# Editing a minibinder against TsaB

The target is bacterial TsaB, the dimerization subunit of the complex that adds a threonylcarbamoyl group to adenosine 37 of tRNA. The site is a mostly helical surface, bordered by loops, that mixes nonpolar and charged side chains.

Target sequence: MKVLSIETTSEVCSVALLEDDKICSEHRFQTSDAARRLISSIDILLKENNVKPSELELLVVSYGPGQWTGVRLGMGAAKGIAAGTEAKIFCVGAMDSIFFGIREFKMPAFCIINAYREEVYLSSFNGRFAYKRNYPIKRIKFEELDRLCGEKNVLLTGSGIFSIPDKIKKCKSVNVVERYSSPSAGINGLLAIEKIRRGVPSAPLKPFYGR

Starting binder, 66 residues: MKLDKSFEELKKFSHEELIDYLAALVEYAAENLDKEEMSEEELRRRFRRAAFLLFGDAEGYEKKEK

Predicted starting complex, target first:
């Protein structure tokens, strides 16, 4: 199964080409001029691997949460590329992708993404990945995050770690994990393939609006 | 940029012009994700023309056209 996976929900975007459950190559780009960079990156990716659009069977895209413009850009690109192919679109969540990426640590975690106005989107991981559901997302204030982080010995990850006060990050019961703080197209693709193998349907092709 | 170029017009585009055209179509799709102004079928046709030219898959394009 040849898969093109797109990740445009954070400040660093990526595209990946997968064959079955192997990441063949992945390209990262910044959000400036993101539409052009996205198309150029896909062009390079396909040519490097000698893959034509007609060979693609699956397109993977993220519904966020994340940067509004980026989430919509990824979905627009997926719709456009799929239109010329027999490829199906599979939609995954940004928090589910992050938890999938750290699943082998088998440790409890909070994933946070900036929701502006001193709030974050938060989801919780108990150390065991739940393939059959999308992880629920709450919108909470920095004050509540501070209380939650004081109550548990957990990993703290997600792009929101760069948006919160240092006080919260320096709590003794919290271990900040920056290495896996952003979703990636490669991980999105691996997650989508695993969900399909387990008979799990795609999430709806709609941006997370969070309210 | 006009987003209604024919396949024959797009054949005359440089590589960079095709990238710019596809980027504009992606931006249009993103801006109109929840709207009904251009049918999904029409967006699909326009994207297919340019994408197959850029990615070097004219044979795949011809098969999709019937």
């Amino acid at each position: 199964m040849k898969v093109l996976s797109i990740e445009t929900t954070s400040e660093v975007c990526s595209v990946a080409l997968l064959e079955d459950d192997k990441i063949c190559s992945e390209h990262r780009f910044q959000t400036s001029d993101a539409a052009r960079r996205l198309i150029s990156s896909i062009d390079i990716l396909l040519k490097e691997n000698n893959v034509k659009p007609s060979e693609l069977e699956l397109l993977v895209v993220s519904y966020g949460p994340g940067q509004w413009t980026g989430v919509r850009l990824g979905m627009g690109a997926a719709k456009g590329i799929a239109a010329g192919t027999e490829a199906k679109i599979f939609c995954v969540g940004a928090m589910d992708s992050i938890f999938f990426g750290i699943r082998e640590f088998k440790m409890p975690a909070f994933c946070i993404i900036n929701a502006y106005r001193e709030e974050v989107y938060l989801s919780s991981f108990n150390g065991r990945f739940a393939y059959k559901r999308n992880y629920p997302i709450k919108r909470i204030k920095f004050e509540e995050l501070d209380r939650l982080c004081g109550e548990k010995n957990v990993l703290l990850t997600g792009s929101g770690i760069f948006s919160i006060p240092d006080k919260i990050k320096k709590c003794k019961s919290v271990n900040v994990v920056e290495r896996y703080s952003s979703p990636s197209a490669g991980i999105n693709g691996l997650l989508a393939i695993e969900k399909i193998r387990r008979g799990v349907p795609s999430a709806p092709l709609k941006p997370f609006y969070g309210r | 940029m006009k987003l209604d170029k024919s396949f024959e017009e797009l054949k005359k585009f440089s590589h960079e012009e095709l990238i710019d055209y596809l980027a504009a179509l992606v931006e249009y799709a993103a801006e109109n994700l929840d709207k009904e102004e251009m049918s999904e079928e029409e967006l699909r046709r326009r994207f297919r023309r340019a994408a197959f030219l850029l990615f070097g898959d004219a044979e795949g394009y011809e098969k999709k056209e019937k």

All structures and outcomes here are computed, so they may not reflect real binding. Each variant is made from the best design so far, called the baseline, and compared with it. Edits are always to the binder.

## D57E

D57E: keep or toss, binding-wise?

Prediction: Either, as binding is about the same. The binder's loop residue Asp57 lies against the target's Lys52 and Pro53 and hydrogen bonds to its Ser54. Glutamate keeps the charge and all these contacts, so the loop appears to absorb the extra length. The baseline stays.

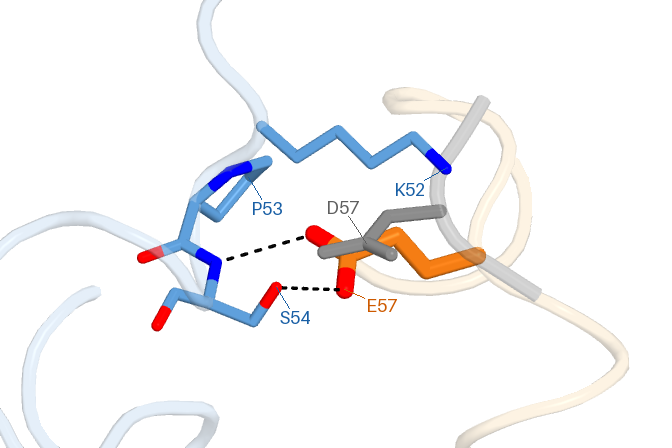
D57E beside the target's Lys52, Pro53 and Ser54, with the old side chain gray, the new one orange and target residues blue. Dashes in these pictures mark polar contacts in a single prediction; the text follows the consensus of the predictions, so the two can differ.

## V26G and F47R

Is V26G with F47R a better binder, a worse one, or equivalent?

Prediction: A far worse binder. In the baseline, Val26 on helix 2 meets the target's Ile39, Leu73 and Ala77, and Phe47 on helix 3 covers its Gly80. The variant cannot be placed reliably, so its contacts are unknown. Removing a nonpolar side chain and putting a charge on a nonpolar surface could each be responsible.

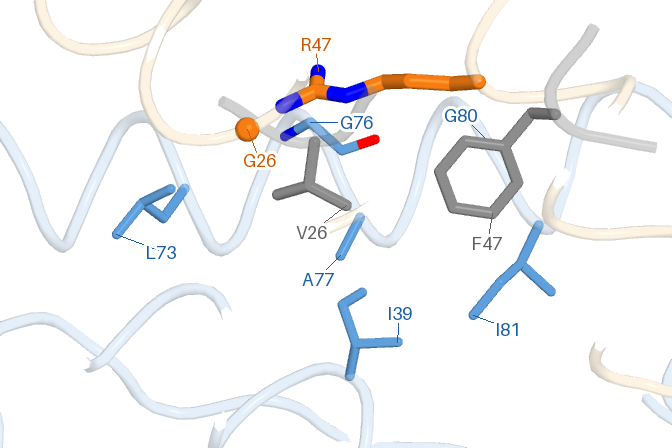
V26G and F47R with the target's Ile39, Leu73, Ala77 and Gly80.

## A30V and L54M

Would A30V with L54M help or hurt the interaction?

Prediction: Hurt. On helix 2, Val30 reaches the target's Thr69 and Leu73 but loses alanine's backbone hydrogen bond to its Arg72. On helix 3, Met54 gains the target's Ile39 but loses the backbone bond to its Lys47. The binder's Ala29 and Leu33 also shed contacts, suggesting that added bulk displaces the end of helix 2.

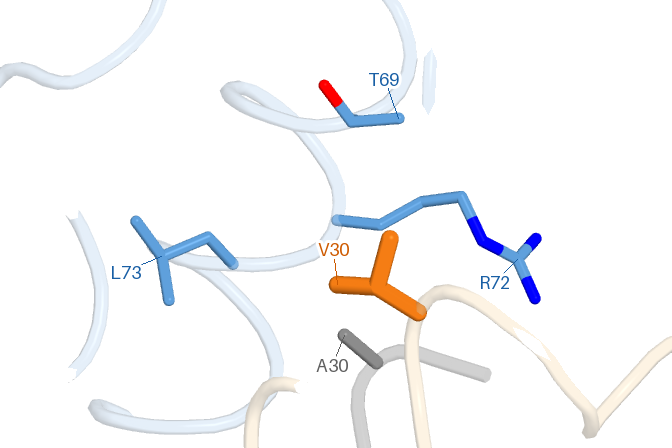
A30V near the target's Thr69, Arg72 and Leu73.

## A23V and L33I

Is the variant with A23V and L33I worth pursuing?

Prediction: No, it binds worse. Val23 on helix 2 adds the target's Ile39 to alanine's contacts, while the binder's Ile19 loses it. In the following loop, Ile33 keeps the target's Arg72 and Met75 but misses Lys79 and Pro207. Branching closer to the backbone may shorten its reach, though neither edit is tested alone.

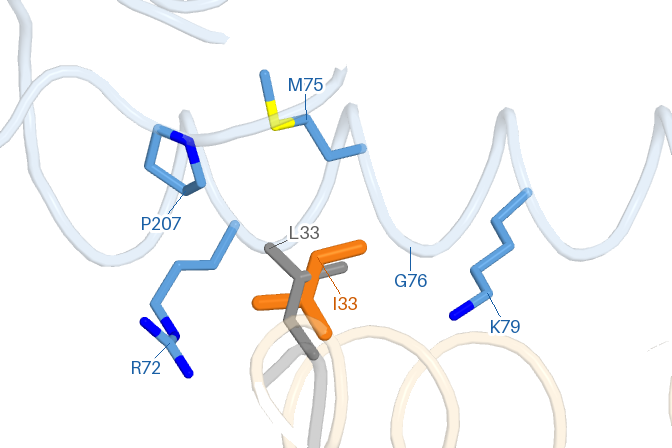
L33I with the target's Arg72, Met75, Lys79 and Pro207.

## E27Q and L33F

What happens to binding with E27Q and L33F?

Prediction: Binding increases, and this variant becomes the baseline. Phe33 gives up the target's Arg72 but holds Met75, Lys79 and Pro207, whose nonpolar portions suit a broad ring. On helix 2, Gln27 drops glutamate's charge and only grazes the target's Ala35 and Leu73, while the binder's Ala30 gains contact with Leu73. Either edit could supply the benefit.

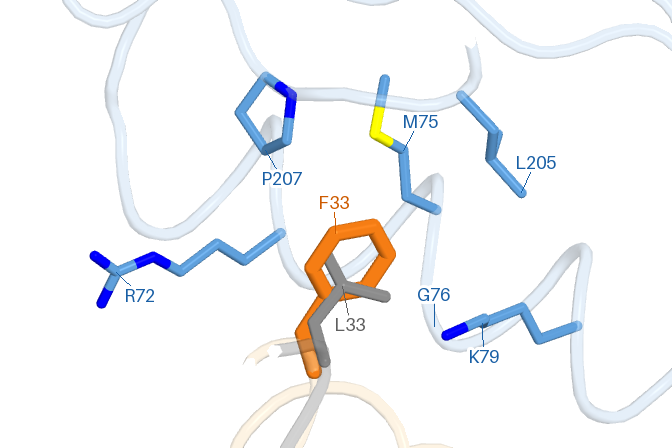
L33F among the target's Arg72, Met75, Lys79, Leu205 and Pro207.

## H15F and R44F

H15F with R44F: keep or toss?

Prediction: Toss, because binding worsens. His15 on helix 2 hydrogen bonds to the target's Asp43, which a phenylalanine side chain cannot do, and Phe15 merely brushes its Lys47. On helix 3, Phe44 extends arginine's contact with the target's Ala83 to Lys79 and Gly80. That extra coverage apparently fails to repay the lost polar chemistry.

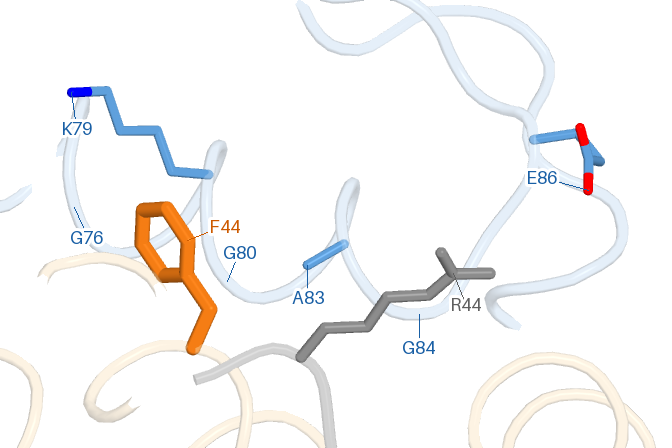
R44F beside the target's Lys79, Gly80 and Ala83.

## F33H and F47H

How does F33H with F47H compare: better, worse or equivalent?

Prediction: A worse binder. His33 abandons the target's Met75, Lys79 and Pro207 for Arg72, and the neighboring Asp34 loses its hydrogen bond to the target's Tyr209. His47 keeps the target's Gly80 but not Ile81. Smaller, more polar rings seem poorly matched to these surfaces, although the cost cannot be divided between them.

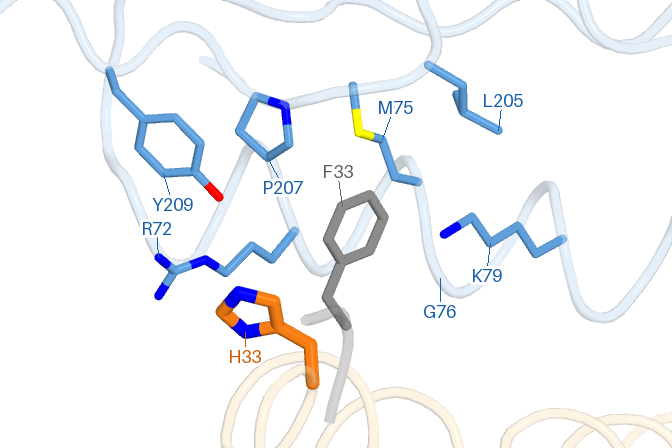
F33H with the target's Arg72, Met75, Lys79, Pro207 and Tyr209.

## A23S and L54E

Would A23S with L54E help or hurt?

Prediction: Hurt, by a wide margin. Ser23 keeps alanine's contacts with the target's Ala35 and Arg36 but brings a hydroxyl into that packing. Glu54 forms a salt bridge with the target's Lys47, yet sits close to the negative Asp43, and the binder's His15 loses its bond to that aspartate. Repulsion plausibly outweighs the new bridge, and serine may contribute.

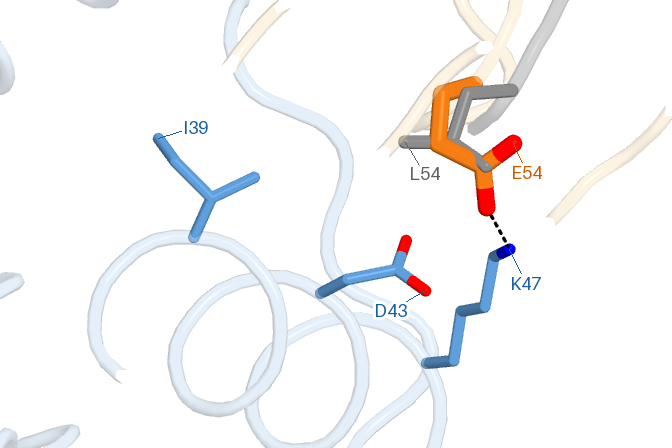
L54E near the target's Ile39, Asp43 and Lys47.

## A51V

Is A51V worth pursuing for binding?

Prediction: Yes, it binds better and becomes the baseline. Ala51 on helix 3 makes no lasting contact with the target, whereas valine reaches its Pro53. The binder's Ile19 and Phe47 lose contact with the target's Ile39 and Ile81, respectively. The gain belongs to this single edit, probably because valine fills a nonpolar gap.

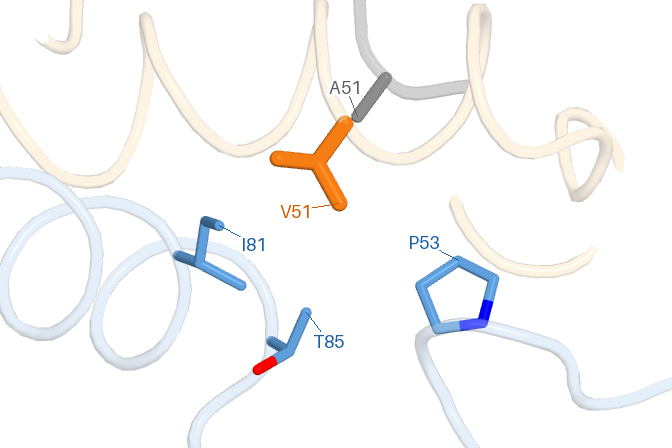
A51V with the target's Pro53, Ile81 and Thr85.

## F47I and F52Y

Suppose F47I and F52Y go in together. What happens to binding?

Prediction: Binding decreases. Ile47 still touches the target's Gly80, though without a flat ring to lay over it. Further along helix 3, Tyr52 leaves phenylalanine's place against the target's Pro53, Ser54 and Thr85 and hydrogen bonds to the backbone of its Gly84. The binder's Val26 and Ala29 lose contacts too, so the new bond may cost too much packing.

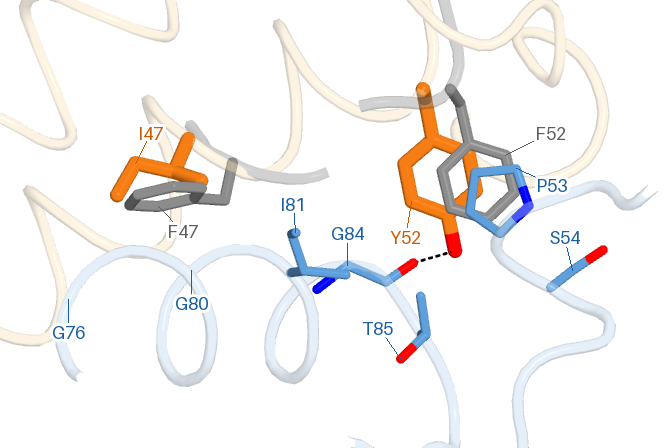
F47I and F52Y with the target's Pro53, Ser54, Gly80, Gly84 and Thr85.

## I19L and F55W

I19L with F55W: keep or toss?

Prediction: Either, since binding hardly changes. Leu19 on helix 2 keeps the target's Arg36 and adds Asp43. Trp55 on helix 3 preserves phenylalanine's contacts with the target's Ile42, Asp43, Leu46 and Pro53 and hydrogen bonds to Asp43. Meanwhile the binder's Asp57 loses contacts, so gains and losses may cancel. The baseline stays.

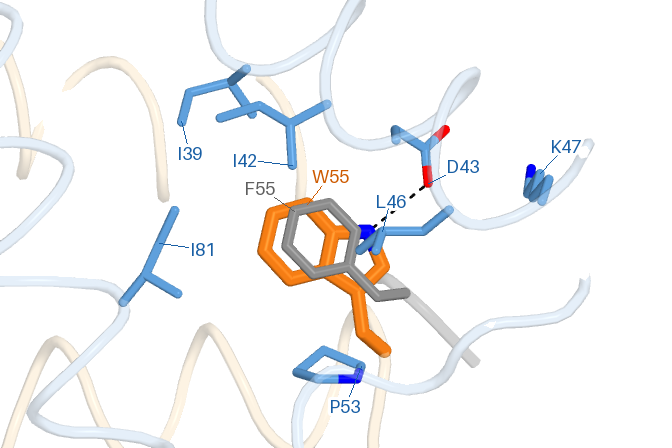
F55W against the target's Ile42, Asp43, Leu46 and Pro53.

## I19W and D20K

Does I19W with D20K make a better, worse or equivalent binder?

Prediction: A much worse binder. Lys20 cannot replace aspartate's salt bridge to the target's Arg36, and the binder's Glu16 loses its bridge as well. Trp19 leaves Arg36 for the target's Ile39 and Asp43, hydrogen bonding to the latter, while the binder's Phe55 loses the target's Ile42 and Leu46. Charge reversal and crowding are both plausible causes.

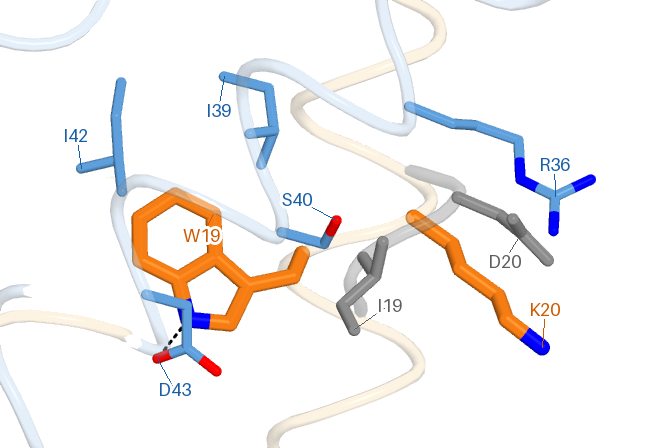
I19W and D20K near the target's Arg36, Ile39 and Asp43.

## D34Q and F55L

Would D34Q with F55L help or hurt the interaction?

Prediction: Hurt badly. In the loop, neutral Gln34 keeps the hydrogen bond to the target's Tyr209 but forfeits the salt bridge to its Arg72. The smaller Leu55 retains the target's Asp43 and Pro53 but misses Ile42 and Leu46. Either loss could matter, and a new bridge from the binder's Arg48 to the target's Glu86 does not compensate.

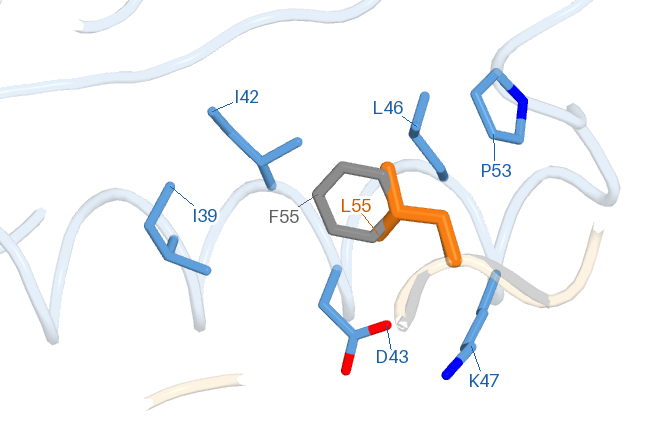
F55L with the target's Ile42, Asp43, Leu46 and Pro53.

## G60K

Is G60K worth pursuing?

Prediction: Not for binding, which is essentially unchanged. Gly60 on helix 4 has no stable target contact, and lysine only skims the target's Ser54. Other contacts shift in both directions. The position seems too peripheral for the new charge to matter, and the baseline stays.

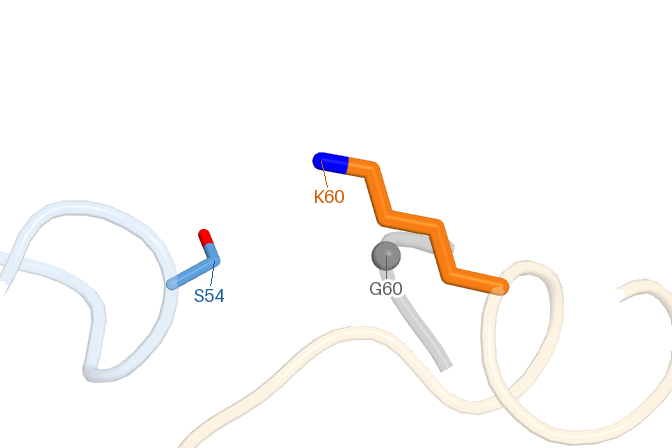
G60K near the target's Ser54.

## K5L and L54A

What happens to binding with K5L and L54A?

Prediction: Binding increases, making this variant the baseline. Loop position 5 stays out of contact as either lysine or leucine. Ala54 gives up the backbone hydrogen bond to the target's Lys47 and only lightly meets its Asp43. The binder's Ile19 gains the target's Ile39 and Asp43, and the binder's Leu43 gains Ala83. A smaller residue 54 may let the helices settle closer, but an indirect effect of K5L remains possible.

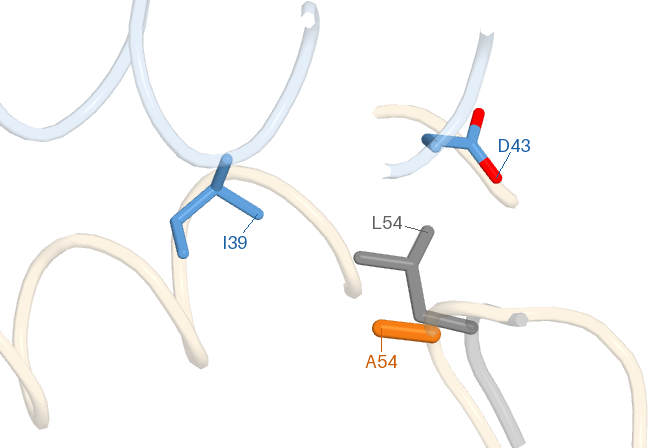
L54A beside the target's Ile39 and Asp43.

## E16R

E16R: keep or toss?

Prediction: Either, as binding is about level. Glu16 on helix 2 forms a salt bridge with the target's Arg36, and arginine replaces it with neighboring like charges. The contacts do not explain why this costs so little, though the binder's Asp20 may be partner enough for Arg36. The baseline stays.

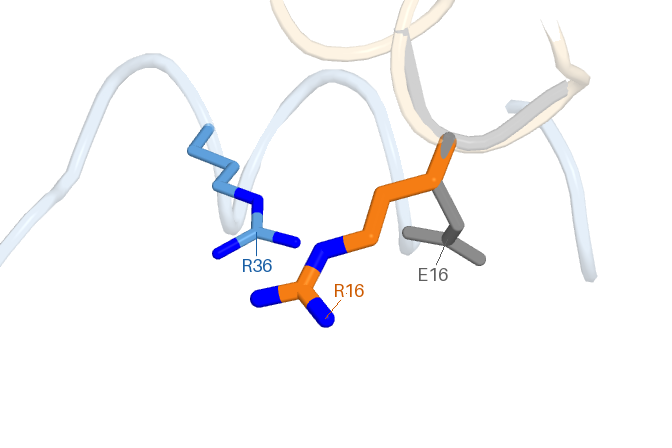
E16R near the target's Arg36.

## What TsaB wants from a binder

The best design carries K5L, E27Q, L33F, A51V and L54A. It is predicted to bind far better than the starting design, with a confidently modelled interface.

Final sequence: MKLDLSFEELKKFSHEELIDYLAALVQYAAENFDKEEMSEEELRRRFRRAVFLAFGDAEGYEKKEK

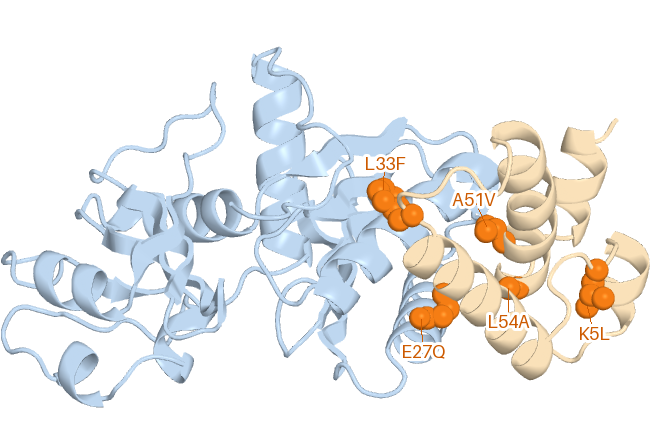
The final complex, with the target pale blue, the binder pale orange and side chains that differ from the start as orange spheres.

The predictions favor a nonpolar core. The binder's Ile19, Leu22, Ala23 and Val26 gather around the target's Ile39. Phe33 covers the target's Met75, Lys79, Leu205 and Pro207, Phe47 its Gly80, and Phe52 its Pro53, Ser54 and Thr85. Position 55 suits a large aromatic reaching the target's Ile42 and Leu46. Valine at 51, against the target's Pro53, is the only improvement isolated to one edit.

Around that core, they favor acids at binder positions 20 and 34, facing the target's Arg36 and Arg72, and a hydrogen bonding side chain at 15 for its Asp43. Alanine appears to suit positions 23, 30 and 54, while 16, 57 and 60 tolerate the edits tried.

The predictions disfavor an acid at 54, glycine at 26, tryptophan at 19, and smaller or more polar replacements for the interface phenylalanines. These cautions come from paired edits, so each is an inference. Across the variants, a new hydrogen bond or salt bridge is no assurance of better predicted binding when existing contacts are lost along the way.